User: The target is Activator of Hsp90 ATPase homologue 1/2-like C-terminal domain-containing protein, from Promicromonospora, possibly just one domain: MNAKDYDLQVERDIDGAAGNVFDAFLAVYDEPLPDWVLHSERDLRVGGVWDITFRPPGADAFQEHRVFTAIDRPHRLEYSAAIHEAGGRTYETAVVLLITEAGDRSQAQLTQSGFPDEQTRDEFAAAWPDVLDLIPARITQ

The starting design is a 75-residue minibinder: ERFSRFGLMGAMIKHLDELRGMSLEDQLASLAAFREKLARYVEENPDLTDEQREIIAGMRDYYAEQYDAVARRLQ

Backbone model:
Amino acid sequence: MNAKDYDLQVERDIDGAAGNVFDAFLAVYDEPLPDWVLHSERDLRVGGVWDITFRPPGADAFQEHRVFTAIDRPHRLEYSAAIHEAGGRTYETAVVLLITEAGDRSQAQLTQSGFPDEQTRDEFAAAWPDVLDLIPARITQ
Amino acid sequence: ERFSRFGLMGAMIKHLDELRGMSLEDQLASLAAFREKLARYVEENPDLTDEQREIIAGMRDYYAEQYDAVARRLQ
Repeated sequence: MNAKDYDLQVERDIDGAAGNVFDAFLAVYDEPLPDWVLHSERDLRVGGVWDITFRPPGADAFQEHRVFTAIDRPHRLEYSAAIHEAGGRTYETAVVLLITEAGDRSQAQLTQSGFPDEQTRDEFAAAWPDVLDLIPARITQ
Repeated sequence: ERFSRFGLMGAMIKHLDELRGMSLEDQLASLAAFREKLARYVEENPDLTDEQREIIAGMRDYYAEQYDAVARRLQ
């Protein structure tokens, strides 16, 4: 890890109570997805692991190894996320998800910090809005 | 504009999830449109690396496979 870290922040307004949004965030990869989300499994406790393996078409597989560091349902979730790229590059980041409720709606604010360079940070920043947009479809009755 | 493999993955995951709410005919049209969008992206960005082009080509092939699968379900 070099001397300079890069961070991202993304926000989404979501139609749903904070508890439903919190649970749906954890479930974003649990629904039948394209065959290239090969593995997503979690143990929701502080120190528990959330492992995800992706193999997108045209690209080599990569993994995220996440470790929960704080759980305050429904308002706050924190985890470390170690990314293991196909070429062998590995970097560790920190994710904080904050959920605030106003009436029937919630705002999800996600930060991820510790990226090794600006390009890597920008790639994740481009992905998070679409990932968070899966949350409404994952909210159960 | 700027190439982002994770951004493209996010867009694909969201798009493929949206198909579940569509008729099979609408799914075909939507799959074809997204596949064309990927083709236009390559045309509009001639400075992509060979690795980046290969990633997008795989995404386009995946969409062609999904199109064919949906088309078979209409038979």

Where do they meet?

Expert: The binder's first helix lies across the target's Trp36, Phe54, Phe62, Phe124 and Leu134, near acidic Glu123, Asp130 and Asp133. Its third helix meets the target's Pro57–Ala59 loop. All structures and binding effects here are computed, not measured.

User: What happens with asparagine in place of the binder's Gly10 and valine in place of Tyr62?

Expert: The variant ranks far lower and is dropped. Asn10 reaches the target's Tyr29 and Val131, but Val62 keeps only Pro57, losing Pro34 and Trp36. The binder's Arg5 also loses its salt bridges. Either edit could be responsible.

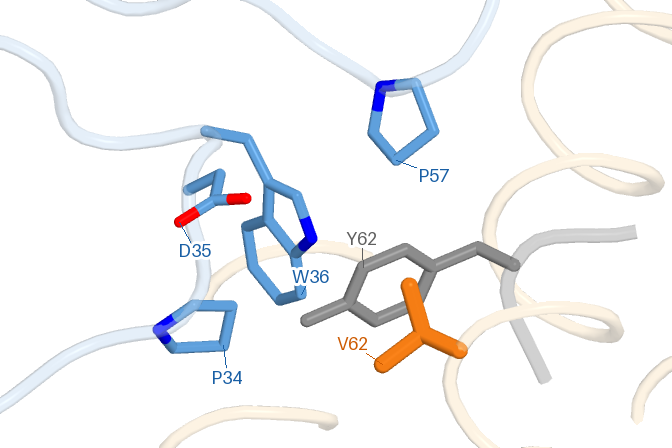
Valine in place of Tyr62 near the target's Pro34, Trp36 and Pro57, with the old side chain gray, the new orange and the target blue. These views use one predicted model apiece and draw its polar contacts as dashes; only those that persist from model to model count as bonds in the text.

User: And leucine in place of Arg5?

Expert: It ranks higher and becomes the current lead. Arginine forms salt bridges with the target's Glu85 and Glu123 but sits near the positive Arg89. Leucine rests against the target's Pro56, and its backbone hydrogen-bonds to Glu123. Nonpolar contact and relief from repulsion may outweigh the lost bridges.

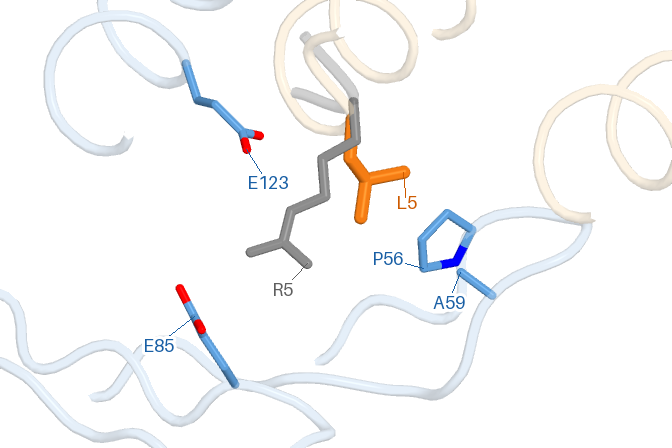
Leucine in place of Arg5, with the target's Pro56, Glu85 and Glu123.

User: Glutamine in place of Ile55?

Expert: The predicted effect is negative, so isoleucine stays. It covers the target's Gly58 and Ala59, whereas glutamine reaches only Gly58, and the binder's Leu5 leaves Pro56. A long, polar side chain may fit this loop less snugly.

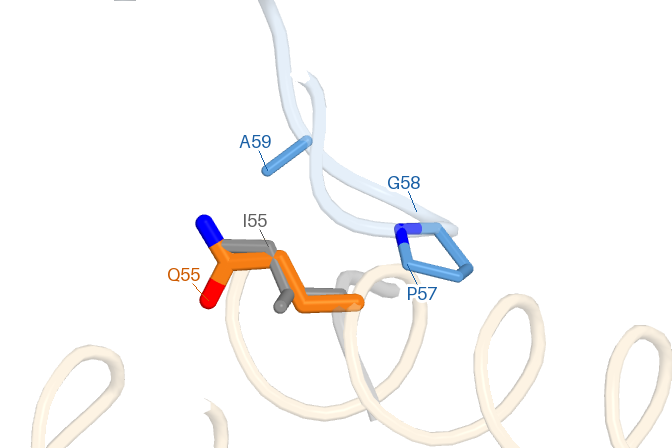
Glutamine in place of Ile55, beside the target's Pro57, Gly58 and Ala59.

User: What about asparagine in place of Leu5?

Expert: This ranks much worse, and leucine stays. No reliable bound arrangement emerges. Asparagine offers neither leucine's nonpolar surface for the target's Pro56 nor arginine's salt bridges, which may explain why it trails both.

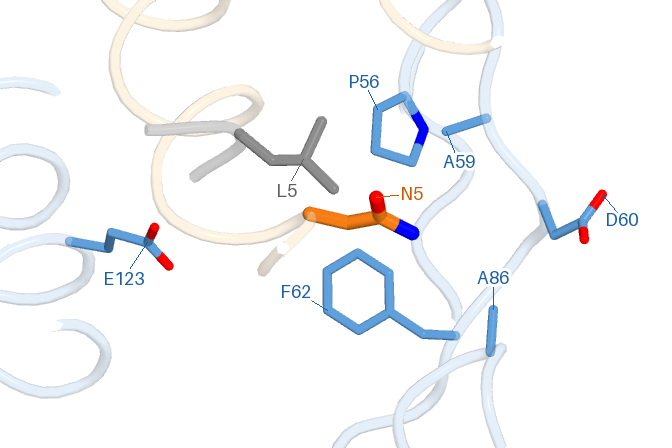
Asparagine in place of Leu5, near the target's Pro56, Phe62 and Glu123.

User: Arginine in place of Phe6, with aspartate in place of Tyr62?

Expert: The pair is predicted to diminish binding sharply and is discarded. The binder's position becomes uncertain. Charges replace rings that contact the target's Phe62 and Phe124, and its Trp36 and Pro57, respectively. Burying either charge could be costly.

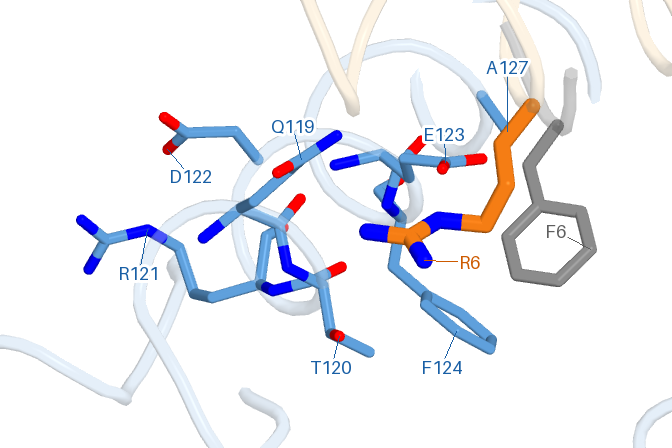
Arginine in place of Phe6, overlaid on the earlier pose near the target's Glu123 and Phe124.

User: Aspartate in place of Ala11, plus serine in place of Gly58?

Expert: The variant ranks far lower, has no dependable placement and is set aside. Ala11's backbone hydrogen-bonds to the target's Asp130, which could repel an aspartate. Serine might also crowd the target's Pro57, which the binder's Gly58 only grazes.

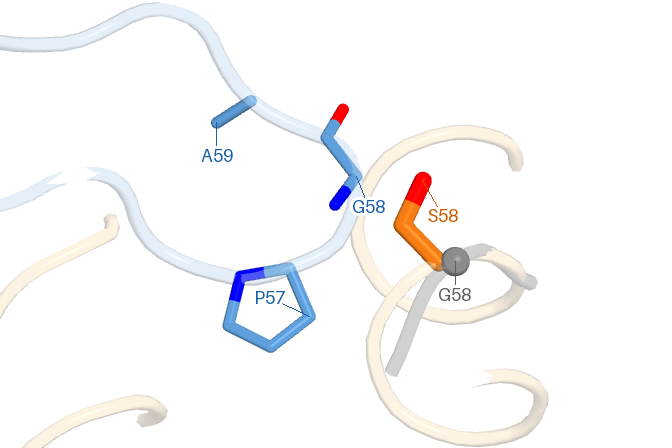
Serine in place of the binder's Gly58, overlaid on the earlier pose beside the target's Pro57 and Gly58.

User: Phenylalanine in place of Lys14 and proline in place of Asp17?

Expert: Predicted binding is much worse, so neither is kept. The docking is unresolved. Phenylalanine cannot replace lysine's salt bridges to the target's Asp130 and Asp133. Proline cannot replace aspartate's bridge to the target's Arg138, and may distort the helix.

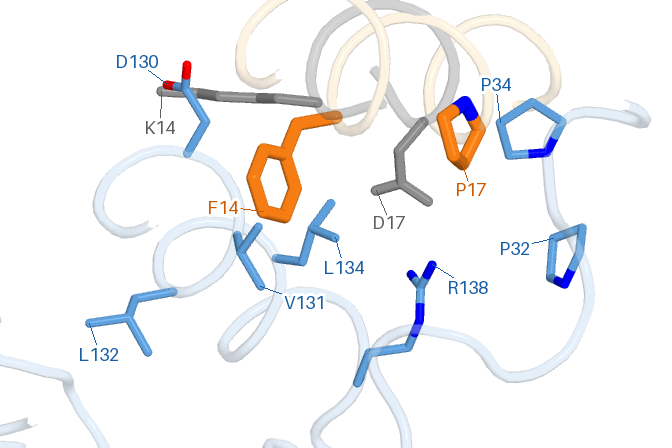
Phenylalanine and proline in place of Lys14 and Asp17, overlaid on the earlier pose near the target's Asp130, Leu134 and Arg138.

User: Isoleucine in place of Phe6, with threonine in place of Ile55?

Expert: The ranking barely moves, and the current lead stands. Ile6 keeps the target's Phe62, Glu123 and Phe124, suggesting a ring is optional. Thr55 loses the target's Ala59 but hydrogen-bonds to the Gly58 backbone, perhaps compensating.

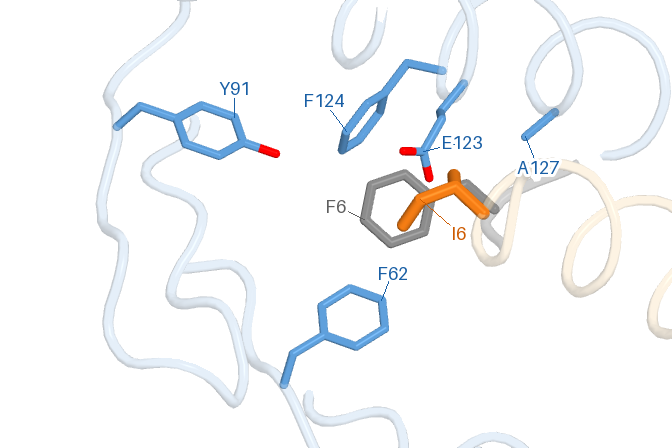
Isoleucine in place of Phe6, among the target's Phe62, Glu123 and Phe124.

User: Proline in place of Arg2 and tyrosine in place of Phe6?

Expert: The predicted effect is neutral, and neither is adopted. Proline gives up only glancing contacts with the target's Gln119 and Asp122. Tyrosine keeps the ring's neighbors and hydrogen-bonds to the target's Glu85, while backbone bonds to Glu123 disappear.

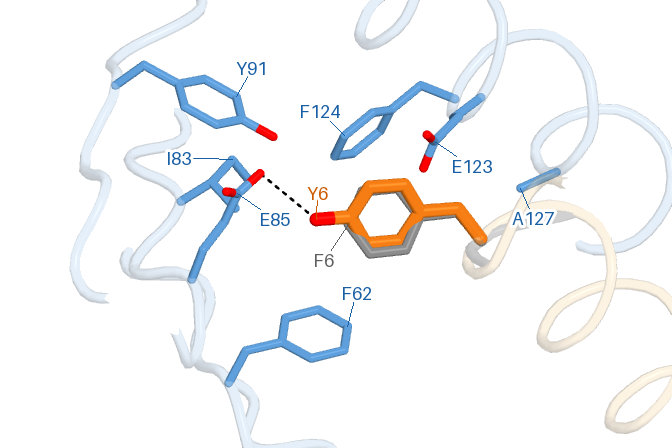
Tyrosine in place of Phe6, with the target's Phe62, Glu85 and Phe124.

User: Glutamine in place of Glu54?

Expert: It ranks about level and is not kept. Both side chains merely brush the target's Gly58, so the charge seems unimportant.

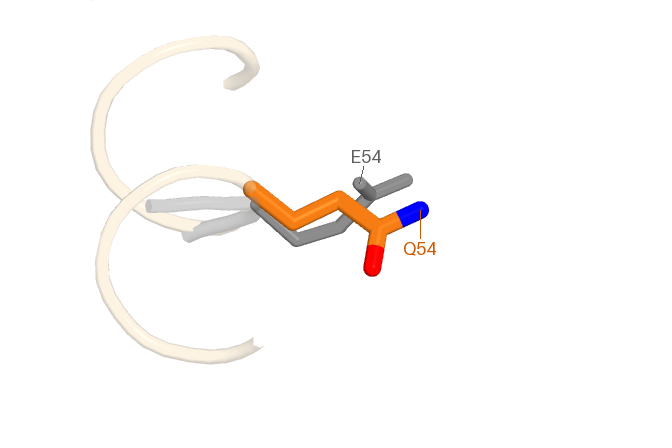
Glutamine in place of Glu54, with no target residue close enough to draw.

User: Leucine in place of Ile13, with asparagine in place of His15?

Expert: This variant is predicted to bind better and becomes the current lead. Leu13 keeps the target's Trp36 and trades Leu134 for Pro34, while neither residue at position 15 engages the target consistently. Leucine may fit better, and it favors helices, but the edits are not separated.

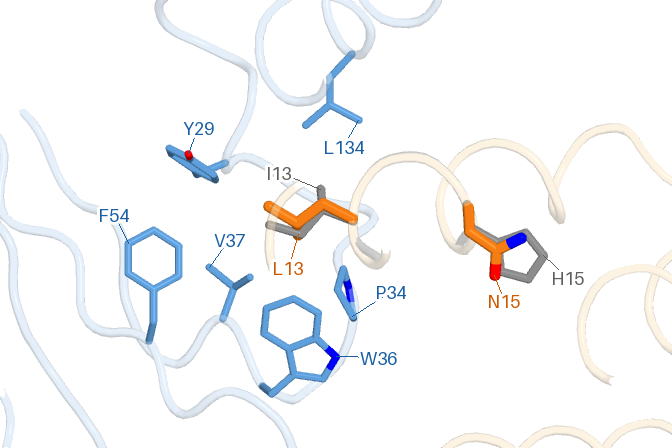
Leucine and asparagine in place of Ile13 and His15, with the target's Pro34, Trp36 and Leu134.

User: Tyrosine in place of Arg20 and leucine in place of Met59?

Expert: The pair ranks lower and is dropped. The positions still meet the target's Pro32 and Pro57, respectively, and tyrosine removes a positive charge near its Arg138. The binder's Ile55 loses the target's Gly58, but the contacts do not clearly explain the decline.

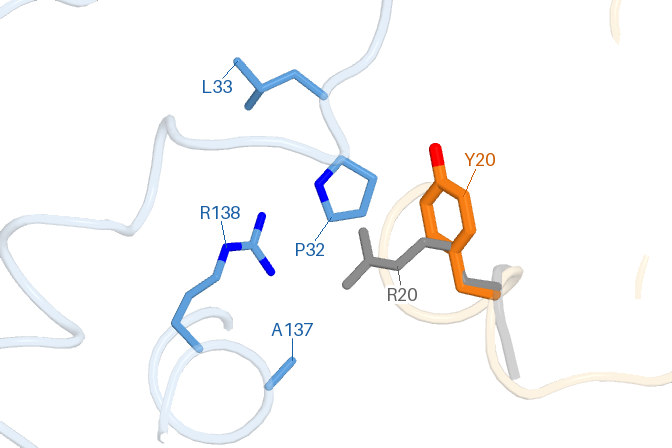
Tyrosine in place of Arg20, near the target's Pro32 and Arg138.

User: What about tyrosine in place of Phe6 alone?

Expert: Predicted binding is essentially unchanged, so phenylalanine stays. Both rings contact the target's Phe62, Glu123 and Phe124. The added hydrogen bond to Glu85 may only repay the cost of taking those polar groups out of water.

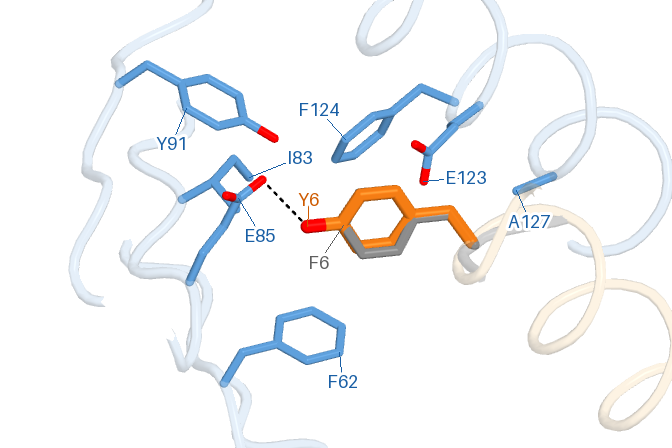
Tyrosine in place of Phe6, beside the target's Phe62, Glu85 and Glu123.

User: Aspartate in place of Glu1?

Expert: It ranks much the same, and the current lead holds. Neither residue makes lasting contact with the target.

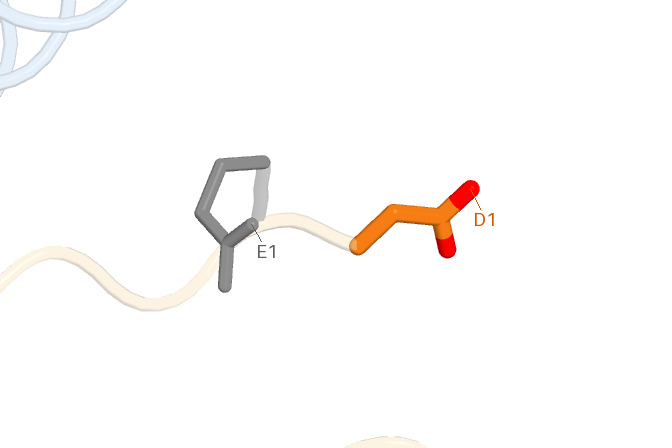
Aspartate in place of Glu1, with the old binder overlaid on the new pose and no target residue near enough to draw.

User: Glutamine in place of Glu1, with tyrosine in place of Leu16?

Expert: The predicted effect is negligible, and neither carries forward. Position 1 remains free. Tyr16 keeps the target's Pro34, loses Trp36, and gains Pro32 and Leu33, hydrogen-bonding to the latter's backbone. The binder's Arg2 gains a salt bridge as Asp17 loses one, so the changes may cancel.

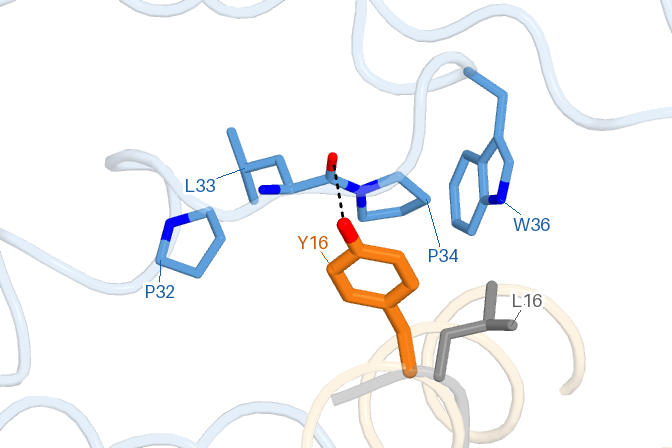
Tyrosine in place of Leu16, with the target's Pro32, Leu33, Pro34 and Trp36.

User: Alanine in place of both Gly10 and Asp17?

Expert: Together they are predicted to boost binding, and the variant becomes the current lead. Ala10 sits against the target's Ala127, which glycine only skims. Ala17 gives up the bridge to the target's Arg138 and most contact with Leu134. The binder's Tyr62 gains a hydrogen bond to the target's Trp36, while Ala11 loses its bond to Asp130. Closer fit and a steadier helix are plausible reasons, though neither edit is isolated.

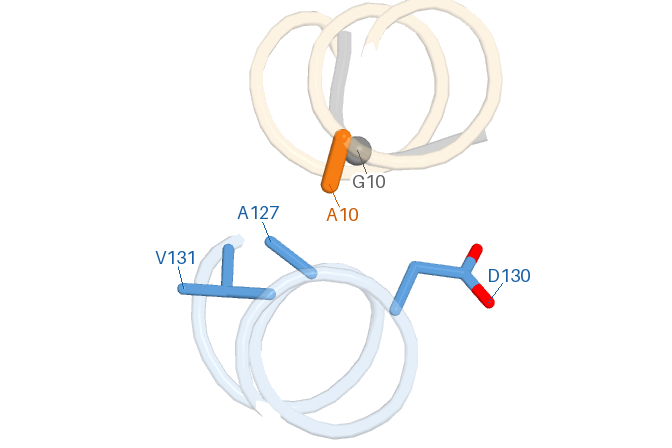
Alanine in place of Gly10, near the target's Ala127, Asp130 and Val131.

User: Arginine in place of Phe6, with glutamine in place of Lys14?

Expert: This ranks far worse and is discarded. No trustworthy complex emerges. Arginine puts a charge by the target's Phe62 and Phe124, and glutamine cannot form salt bridges with its Asp130 and Asp133. Either could account for the drop.

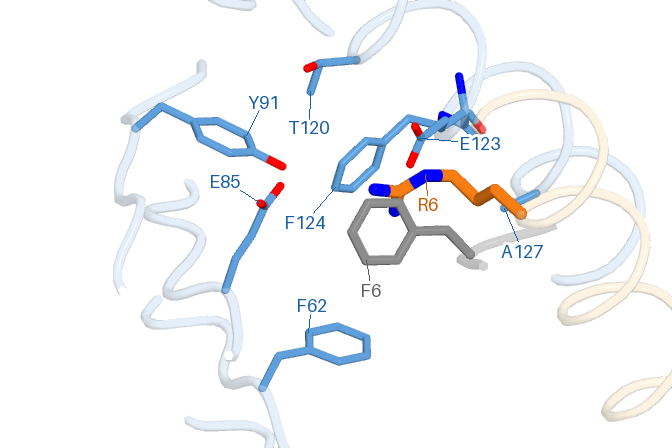
Arginine in place of Phe6, overlaid on the earlier pose among the target's Phe62, Glu123 and Phe124.

User: Which design is best overall?

Expert: The current lead, carrying Leu5, Ala10, Leu13, Asn15 and Ala17, ranks far above the start and has a confidently predicted interface: ERFSLFGLMAAMLKNLAELRGMSLEDQLASLAAFREKLARYVEENPDLTDEQREIIAGMRDYYAEQYDAVARRLQ

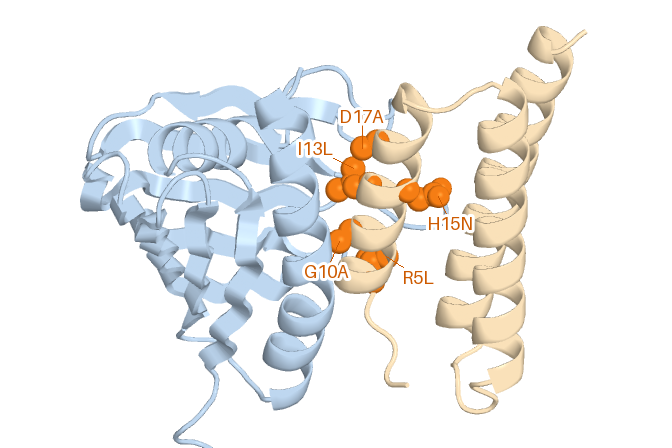
The final complex, with the target pale blue, the binder pale orange and side chains that differ from the start as orange spheres.

User: What does this target want from a binder?

Expert: The predictions favor a largely nonpolar first-helix face. That means leucine at 5 against the target's Pro56, phenylalanine, tyrosine or isoleucine at 6 against its Phe62 and Phe124, and a small alanine at 10 against its Ala127. The binder's Met9 and Met12, never varied, join Leu13 and Leu16 around the target's Trp36, while Lys14 supplies a positive charge for its Asp130 and Asp133. On the third helix, Ile55 covers the target's Gly58 and Ala59, and Tyr62 spans its Trp36 and Pro57. Binder positions 1 and 54 look tolerant.

The clearest edits to avoid are asparagine at 5 and glutamine at 55. On evidence from paired edits only, the predictions also disfavor arginine at 6, aspartate at 11, proline at 17, and losing Lys14 or Tyr62.